Substitutions in a nanobody against an IST1-like protein

The target is an IST1-like protein from rosids.

Target sequence: MGKKLDYLLGRSFKISKLKTLVNLAISRLAVLKNQRQVRCSHARTDVIQLLNLGHQEPALLRVEYVIKEQNMLDVFLMIEAYCHLLIERITLFQNKECPDELKEAVSSLIFATSRCGGFPELQQIREMFVSRFGKEFAARAAELQNNCGVNLKARI

Starting nanobody, numbered sequentially along the chain: QVQLQESGGGLVQAGDSLRLSCTTSGSSTVILVMGWFRQAPGEEREFGASISWNGNINYADSVKGRFTISRDNAKNTVYLQMNSLKAEDTAVYYCAAKRPSFRRPLSSYDYWGQGTQVTVSS

All structures and changes in binding described here are computed predictions, and none has been confirmed by measurement.

We begin with F102D in the binder's CDR3, and predicted affinity is compromised. Phe102 sits among the target's Val75, Met78, Ser108, Phe111 and Ala112, with its backbone hydrogen-bonded to Arg115. Aspartate only grazes Phe111, and the pose shifts. A short, charged side chain is presumably a poor occupant of this largely hydrophobic pocket. The starting design remains the baseline, the best design so far, on which each step builds.

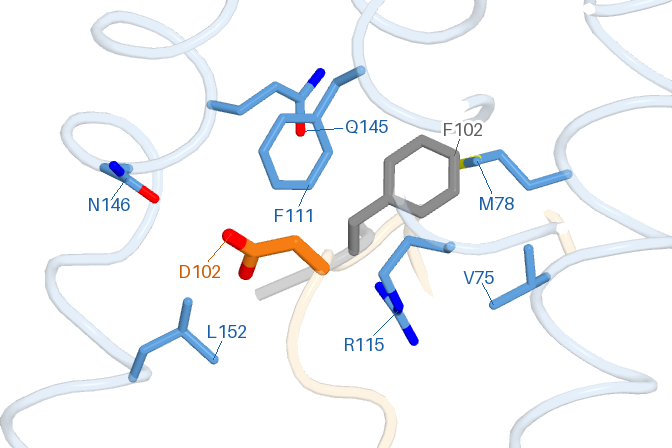
F102D, with the old side chain in gray, the new one in orange and target residues, including Val75, Met78, Phe111 and Arg115, in blue. The close-ups each come from a single predicted structure, whose polar contacts are dashed; the description keeps to bonds found in a majority of the models.

It seems from the prediction that the L32Y variant, altered in CDR1, binds less strongly than the baseline. Tyrosine lies against the target's Leu77 and Met78 as leucine does, but the binder moves, picking up contacts elsewhere while losing the hydrogen bond to target Arg115. The ring may be too bulky for the original fit, and Leu32 stays.

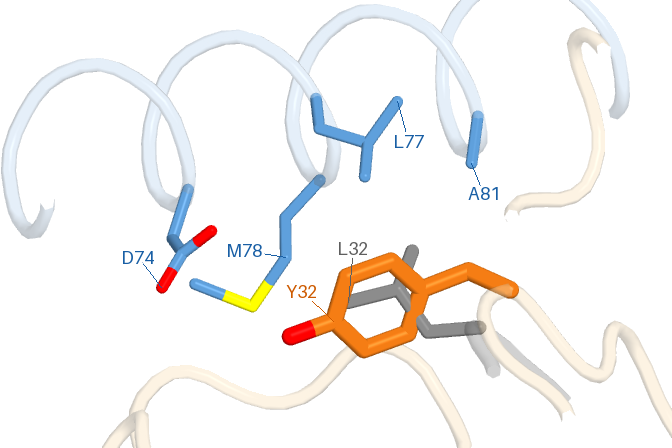
L32Y beside target Asp74, Leu77, Met78 and Ala81.

With V33Y/W53F, modelled affinity probably rises above the baseline. Binder Val33 has no lasting contact, whereas tyrosine hydrogen-bonds to target Asp74 and rests on Leu77. In CDR2, Phe53 gives up tryptophan's hydrogen bond to the target's Leu77 backbone but still covers Leu77, Glu80, Ala81 and His84. Neither substitution can be credited separately, and both are carried forward.

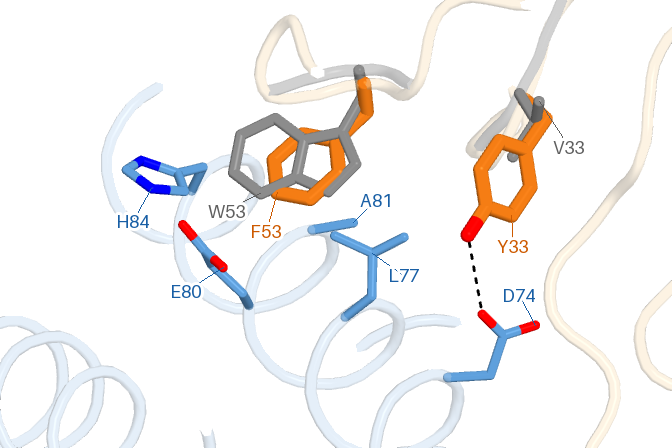
V33Y/W53F with target Asp74, Leu77, Glu80, Ala81 and His84.

For F53S/P100L, predicted affinity is severely compromised. Serine only brushes target Ala81, abandoning most of the surface the ring covered. Binder Leu100 keeps proline's contacts with target Met78 and Tyr82 and adds Ala81, but the pose changes and binder Val30 leaves Tyr82. The missing ring is a plausible cause, though losing proline's rigidity may also matter. Neither is kept.

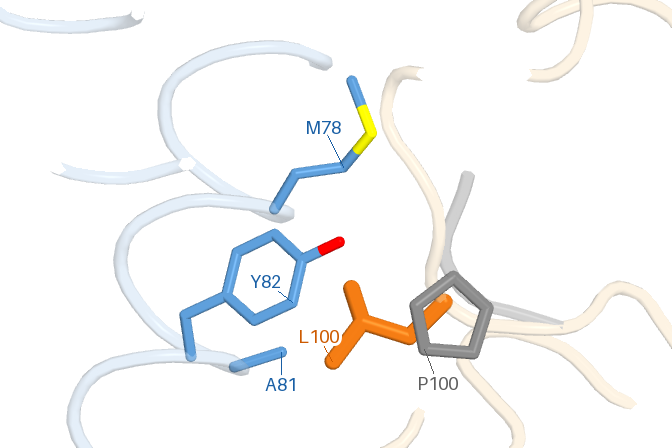
P100L near target Met78, Ala81 and Tyr82, with the old binder superposed on the new pose.

The F53Y variant seems, in the model, to bind about as strongly as the baseline. Tyrosine retains the target's Leu77, Ala81 and His84 but not Glu80, while binder Asn54 gains contact with Leu77. The hydroxyl apparently offers no net benefit, so Phe53 stays.

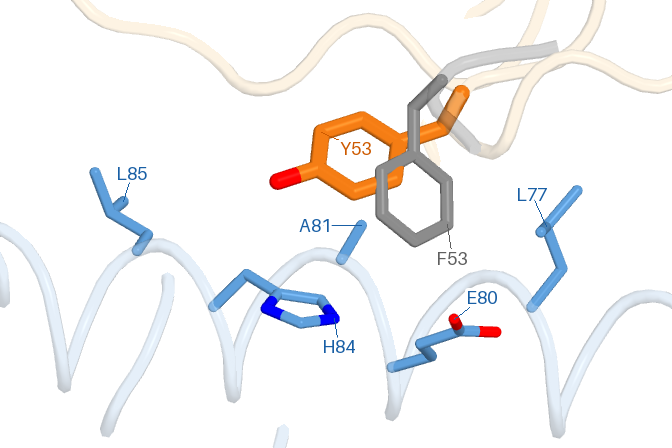
F53Y against target Leu77, Glu80, Ala81, His84 and Leu85.

The L32Y/R99G variant's computed affinity probably sinks far below the baseline. Glycine cannot make binder Arg99's salt bridge to target Glu104, and Tyr32 was already unfavorable alone. The complex cannot be modelled with confidence, so a role for the lost bridge remains an inference. The pair is dropped.

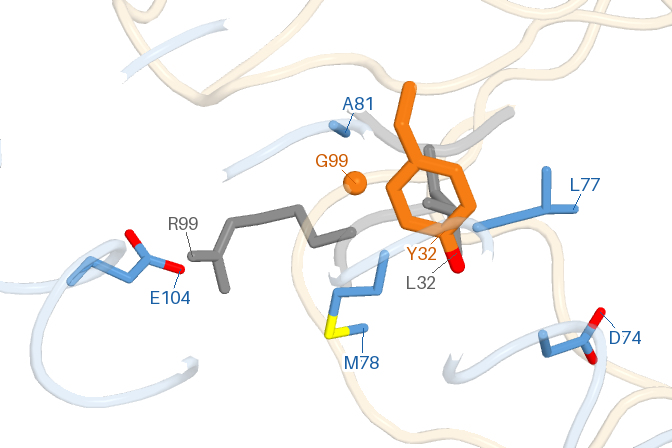
L32Y/R99G with target Leu77, Met78 and Glu104.

For Y33R/F53W, predicted affinity is essentially unaltered. Binder Arg33 forms a salt bridge with target Asp74, replacing tyrosine's hydrogen bond and Leu77 contact. Binder Trp53 covers target Glu80, Ala81 and His84, leaving Leu77 to binder Asn54. This looks like an equivalent way to meet the same surface, and the baseline stands.

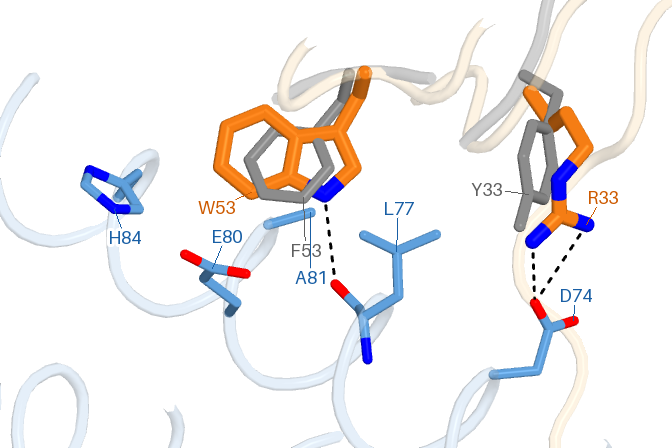
Y33R/F53W beside target Asp74, Leu77, Glu80, Ala81 and His84.

The prediction suggests that F53N binds less strongly than the baseline. Asparagine hydrogen-bonds to the target's Leu77 backbone, but the ring's packing is gone, and binder Tyr33 also loses Leu77. Taken with the other residues tried at position 53, this argues that aromatic surface matters more than that hydrogen bond. Phe53 is retained.

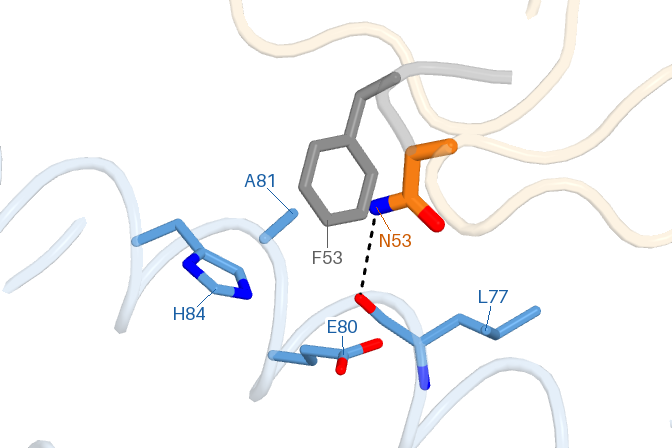
F53N with target Leu77, Glu80, Ala81 and His84.

With N54I in CDR2, expected affinity probably falls far below the baseline. Binder Asn54 hydrogen-bonds to target Glu80, which an isoleucine side chain cannot do. No reliable pose emerges to show the consequences, and the substitution is discarded.

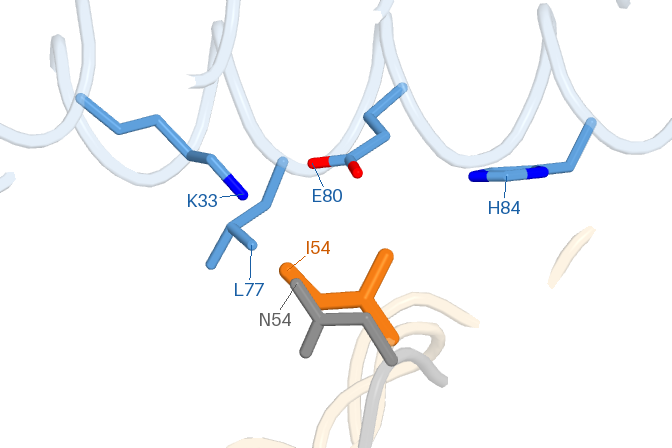
N54I near target Lys33, Leu77, Glu80 and His84.

Y33V/L106S leaves predicted affinity about where it was. Binder Val33 loses tyrosine's contacts with target Asp74 and Leu77, and binder Ser106 loses leucine's faint ones with target Gln70, Asn71 and Asp74. Binder Arg103 meanwhile reaches target Gly149. Tyr33 may therefore be less important than its contacts suggest, although the second substitution could mask a cost. The baseline is unchanged.

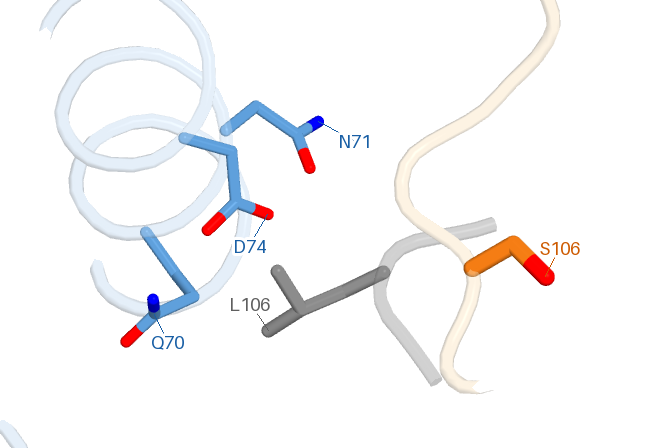
L106S beside target Gln70, Asn71 and Asp74.

It seems that N54Y, as modelled, binds far less strongly than the baseline. Again there is no trustworthy pose. Since both an aliphatic and an aromatic replacement fare badly, the binder likely needs a compact polar group facing target Glu80. Asn54 stays.

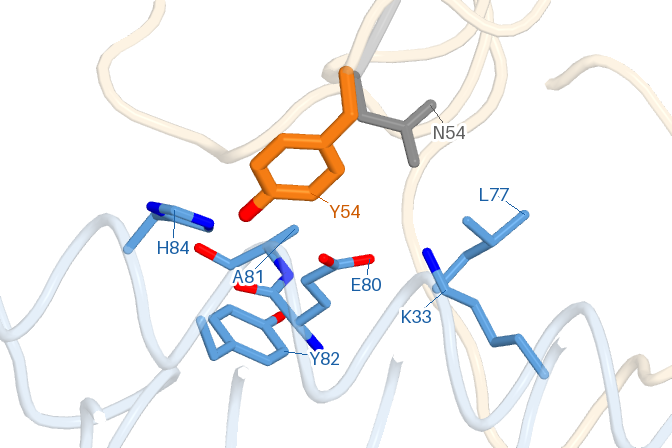
N54Y among target residues including Lys33, Leu77, Glu80 and His84.

The L32K/R103K variant's predicted affinity probably drops far below the baseline. Binder Leu32 normally meets target Leu77 and Met78, and binder Arg103 lies along target Asn147 and Val150, but the variant cannot be placed confidently. A charge against the hydrophobic pair is the likelier culprit, though this step does not separate the two. Both are dropped.

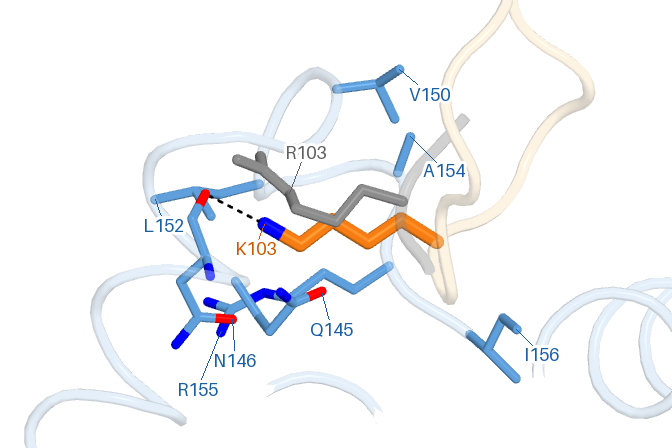
R103K near target residues including Gln145, Asn146, Val150 and Leu152.

For N56S in CDR2, predicted affinity is improved. Neither asparagine nor serine makes a persistent target contact, so direct interactions do not explain the gain. Binder Asn54 now meets target Leu77 and binder Arg103 meets target Cys148, which may reflect an indirect effect. Ser56 joins the baseline.

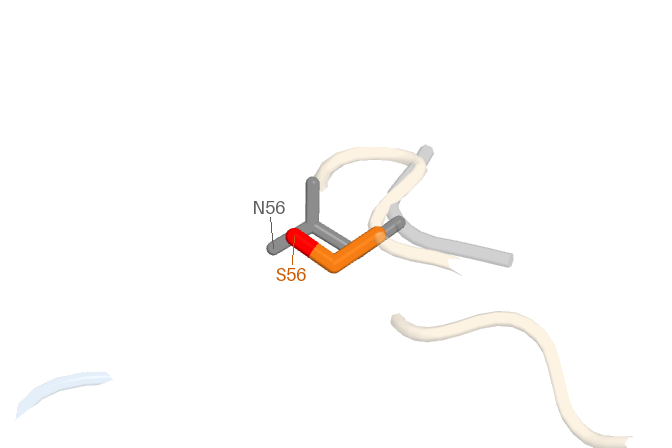
N56S, with no target residue close enough to be drawn.

The V30W variant appears, by calculation, to bind less strongly than this baseline. In CDR1, Val30 rests on target Tyr82, whereas tryptophan reaches His84 and Leu85 and hydrogen-bonds to Glu88. The binder shifts, forming hydrogen bonds from its Ser28 to target Arg89 and from its Pro100 backbone to target Tyr82. These gains apparently fail to repay the disturbed fit, so Val30 stays.

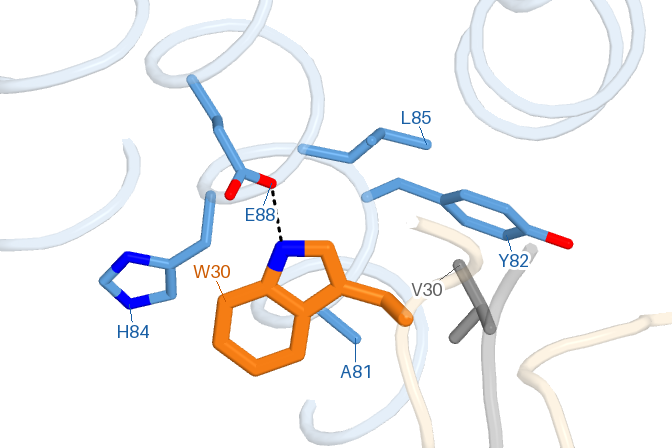
V30W with target Ala81, Tyr82, His84, Leu85 and Glu88.

With R104G in CDR3, computed affinity probably stays level with the baseline. The arginine has no stable partner on the target, while glycine's backbone hydrogen-bonds to target Asn71, and binder Phe102 gains target Gln145. Added flexibility might offset these contacts. The substitution is not adopted at this step.

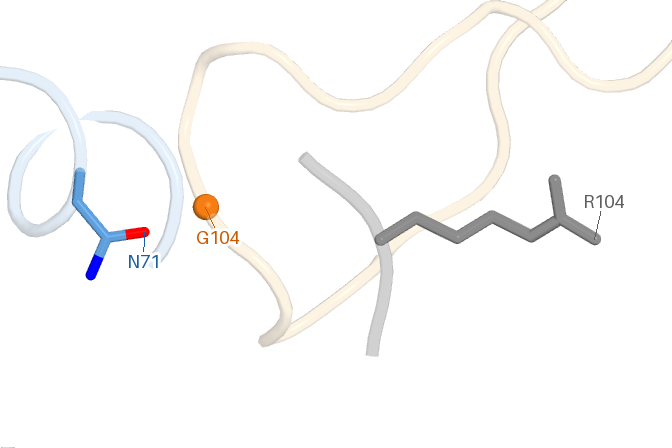
R104G beside target Asn71, with the old binder superposed on the new pose.

For F102W, predicted affinity is essentially unaltered. Tryptophan keeps all of phenylalanine's pocket contacts, extends to the target's Arg115 and Gln145, and hydrogen-bonds to the latter. The pocket seems to accept a larger aromatic without rewarding it, and Phe102 remains.

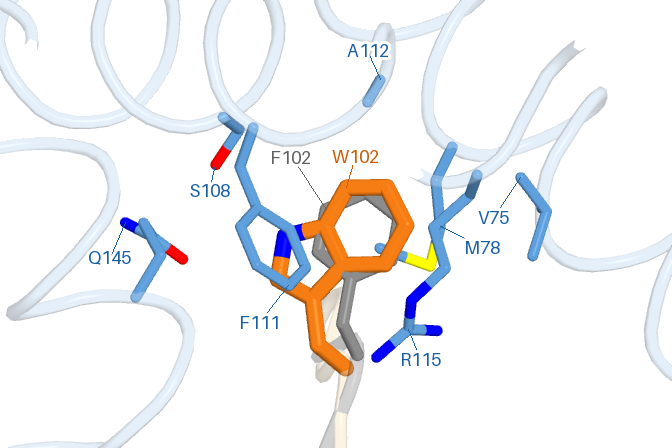
F102W among target Val75, Met78, Ser108, Phe111, Ala112, Arg115 and Gln145.

It seems from the prediction that T29V/R104G/P105F binds more strongly than the baseline. Binder Pro105 has no sustained contact, but Phe105 lies across the target's helical Ile67, Gln70, Asn71 and Asp74, with a backbone hydrogen bond to Asn71. Binder Gly104 only skims Asn71, binder Val29 loses threonine's slight contact with target Glu104, and binder Phe102 gains target Gln145. Since R104G alone was neutral, the new ring is an attractive explanation, perhaps helped by the adjacent glycine, but no variant isolates it. All three are kept.

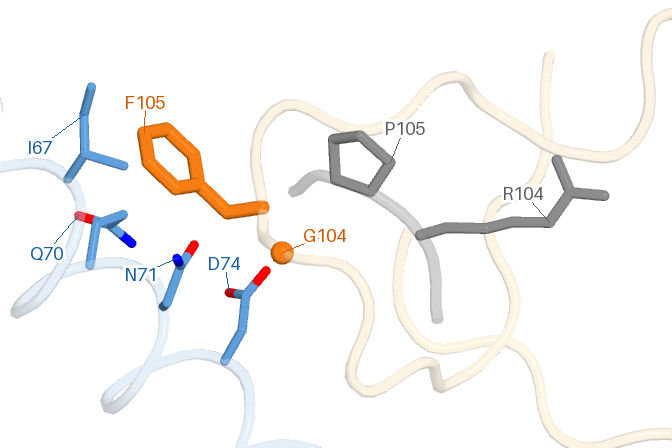
R104G/P105F with target Ile67, Gln70, Asn71 and Asp74, the old binder superposed on the new pose.

The best design overall is T29V/V33Y/W53F/N56S/R104G/P105F. Its interface is modelled with confidence, and it is predicted to bind far better than the starting nanobody.

Final sequence: QVQLQESGGGLVQAGDSLRLSCTTSGSSVVILYMGWFRQAPGEEREFGASISFNGSINYADSVKGRFTISRDNAKNTVYLQMNSLKAEDTAVYYCAAKRPSFRGFLSSYDYWGQGTQVTVSS

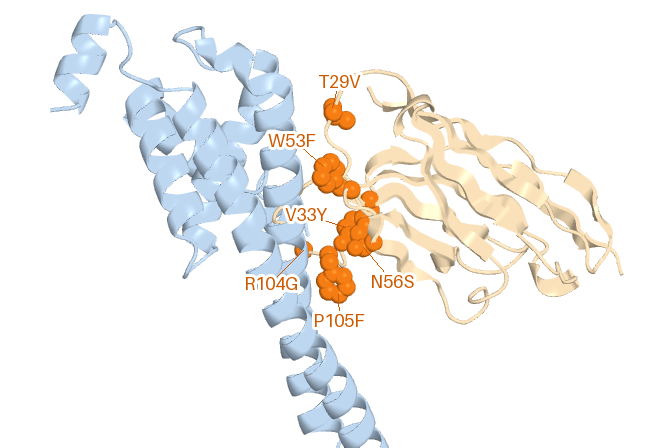
The whole final complex, with the target in pale blue, the binder in pale orange and side chains that differ from the start as orange spheres.

The predictions favor a binder that covers this target's helical surface with aromatic side chains. Binder position 102 takes phenylalanine or tryptophan in the pocket formed by target Val75, Met78, Phe111 and Ala112, and position 53 takes phenylalanine, tyrosine or tryptophan over target Ala81 and His84. Binder Phe105, in the company of Gly104 and Val29, extends the interface toward target Ile67 and Asn71. The binder's smaller nonpolar Val30, Leu32 and Pro100 suit the patch of target Leu77, Met78 and Tyr82.

Around this core, the favored designs give the target's acids a partner: binder Asn54 for Glu80, binder Arg99 for Glu104 and, apparently less critically, tyrosine or arginine at binder position 33 for Asp74. Serine is preferred to asparagine at binder position 56 despite making no steady contact. The predictions argue against charge in the hydrophobic core, small polar residues in place of the rings at 53 and 102, bulky aromatics at 30 and 32, and large or nonpolar replacements for Asn54.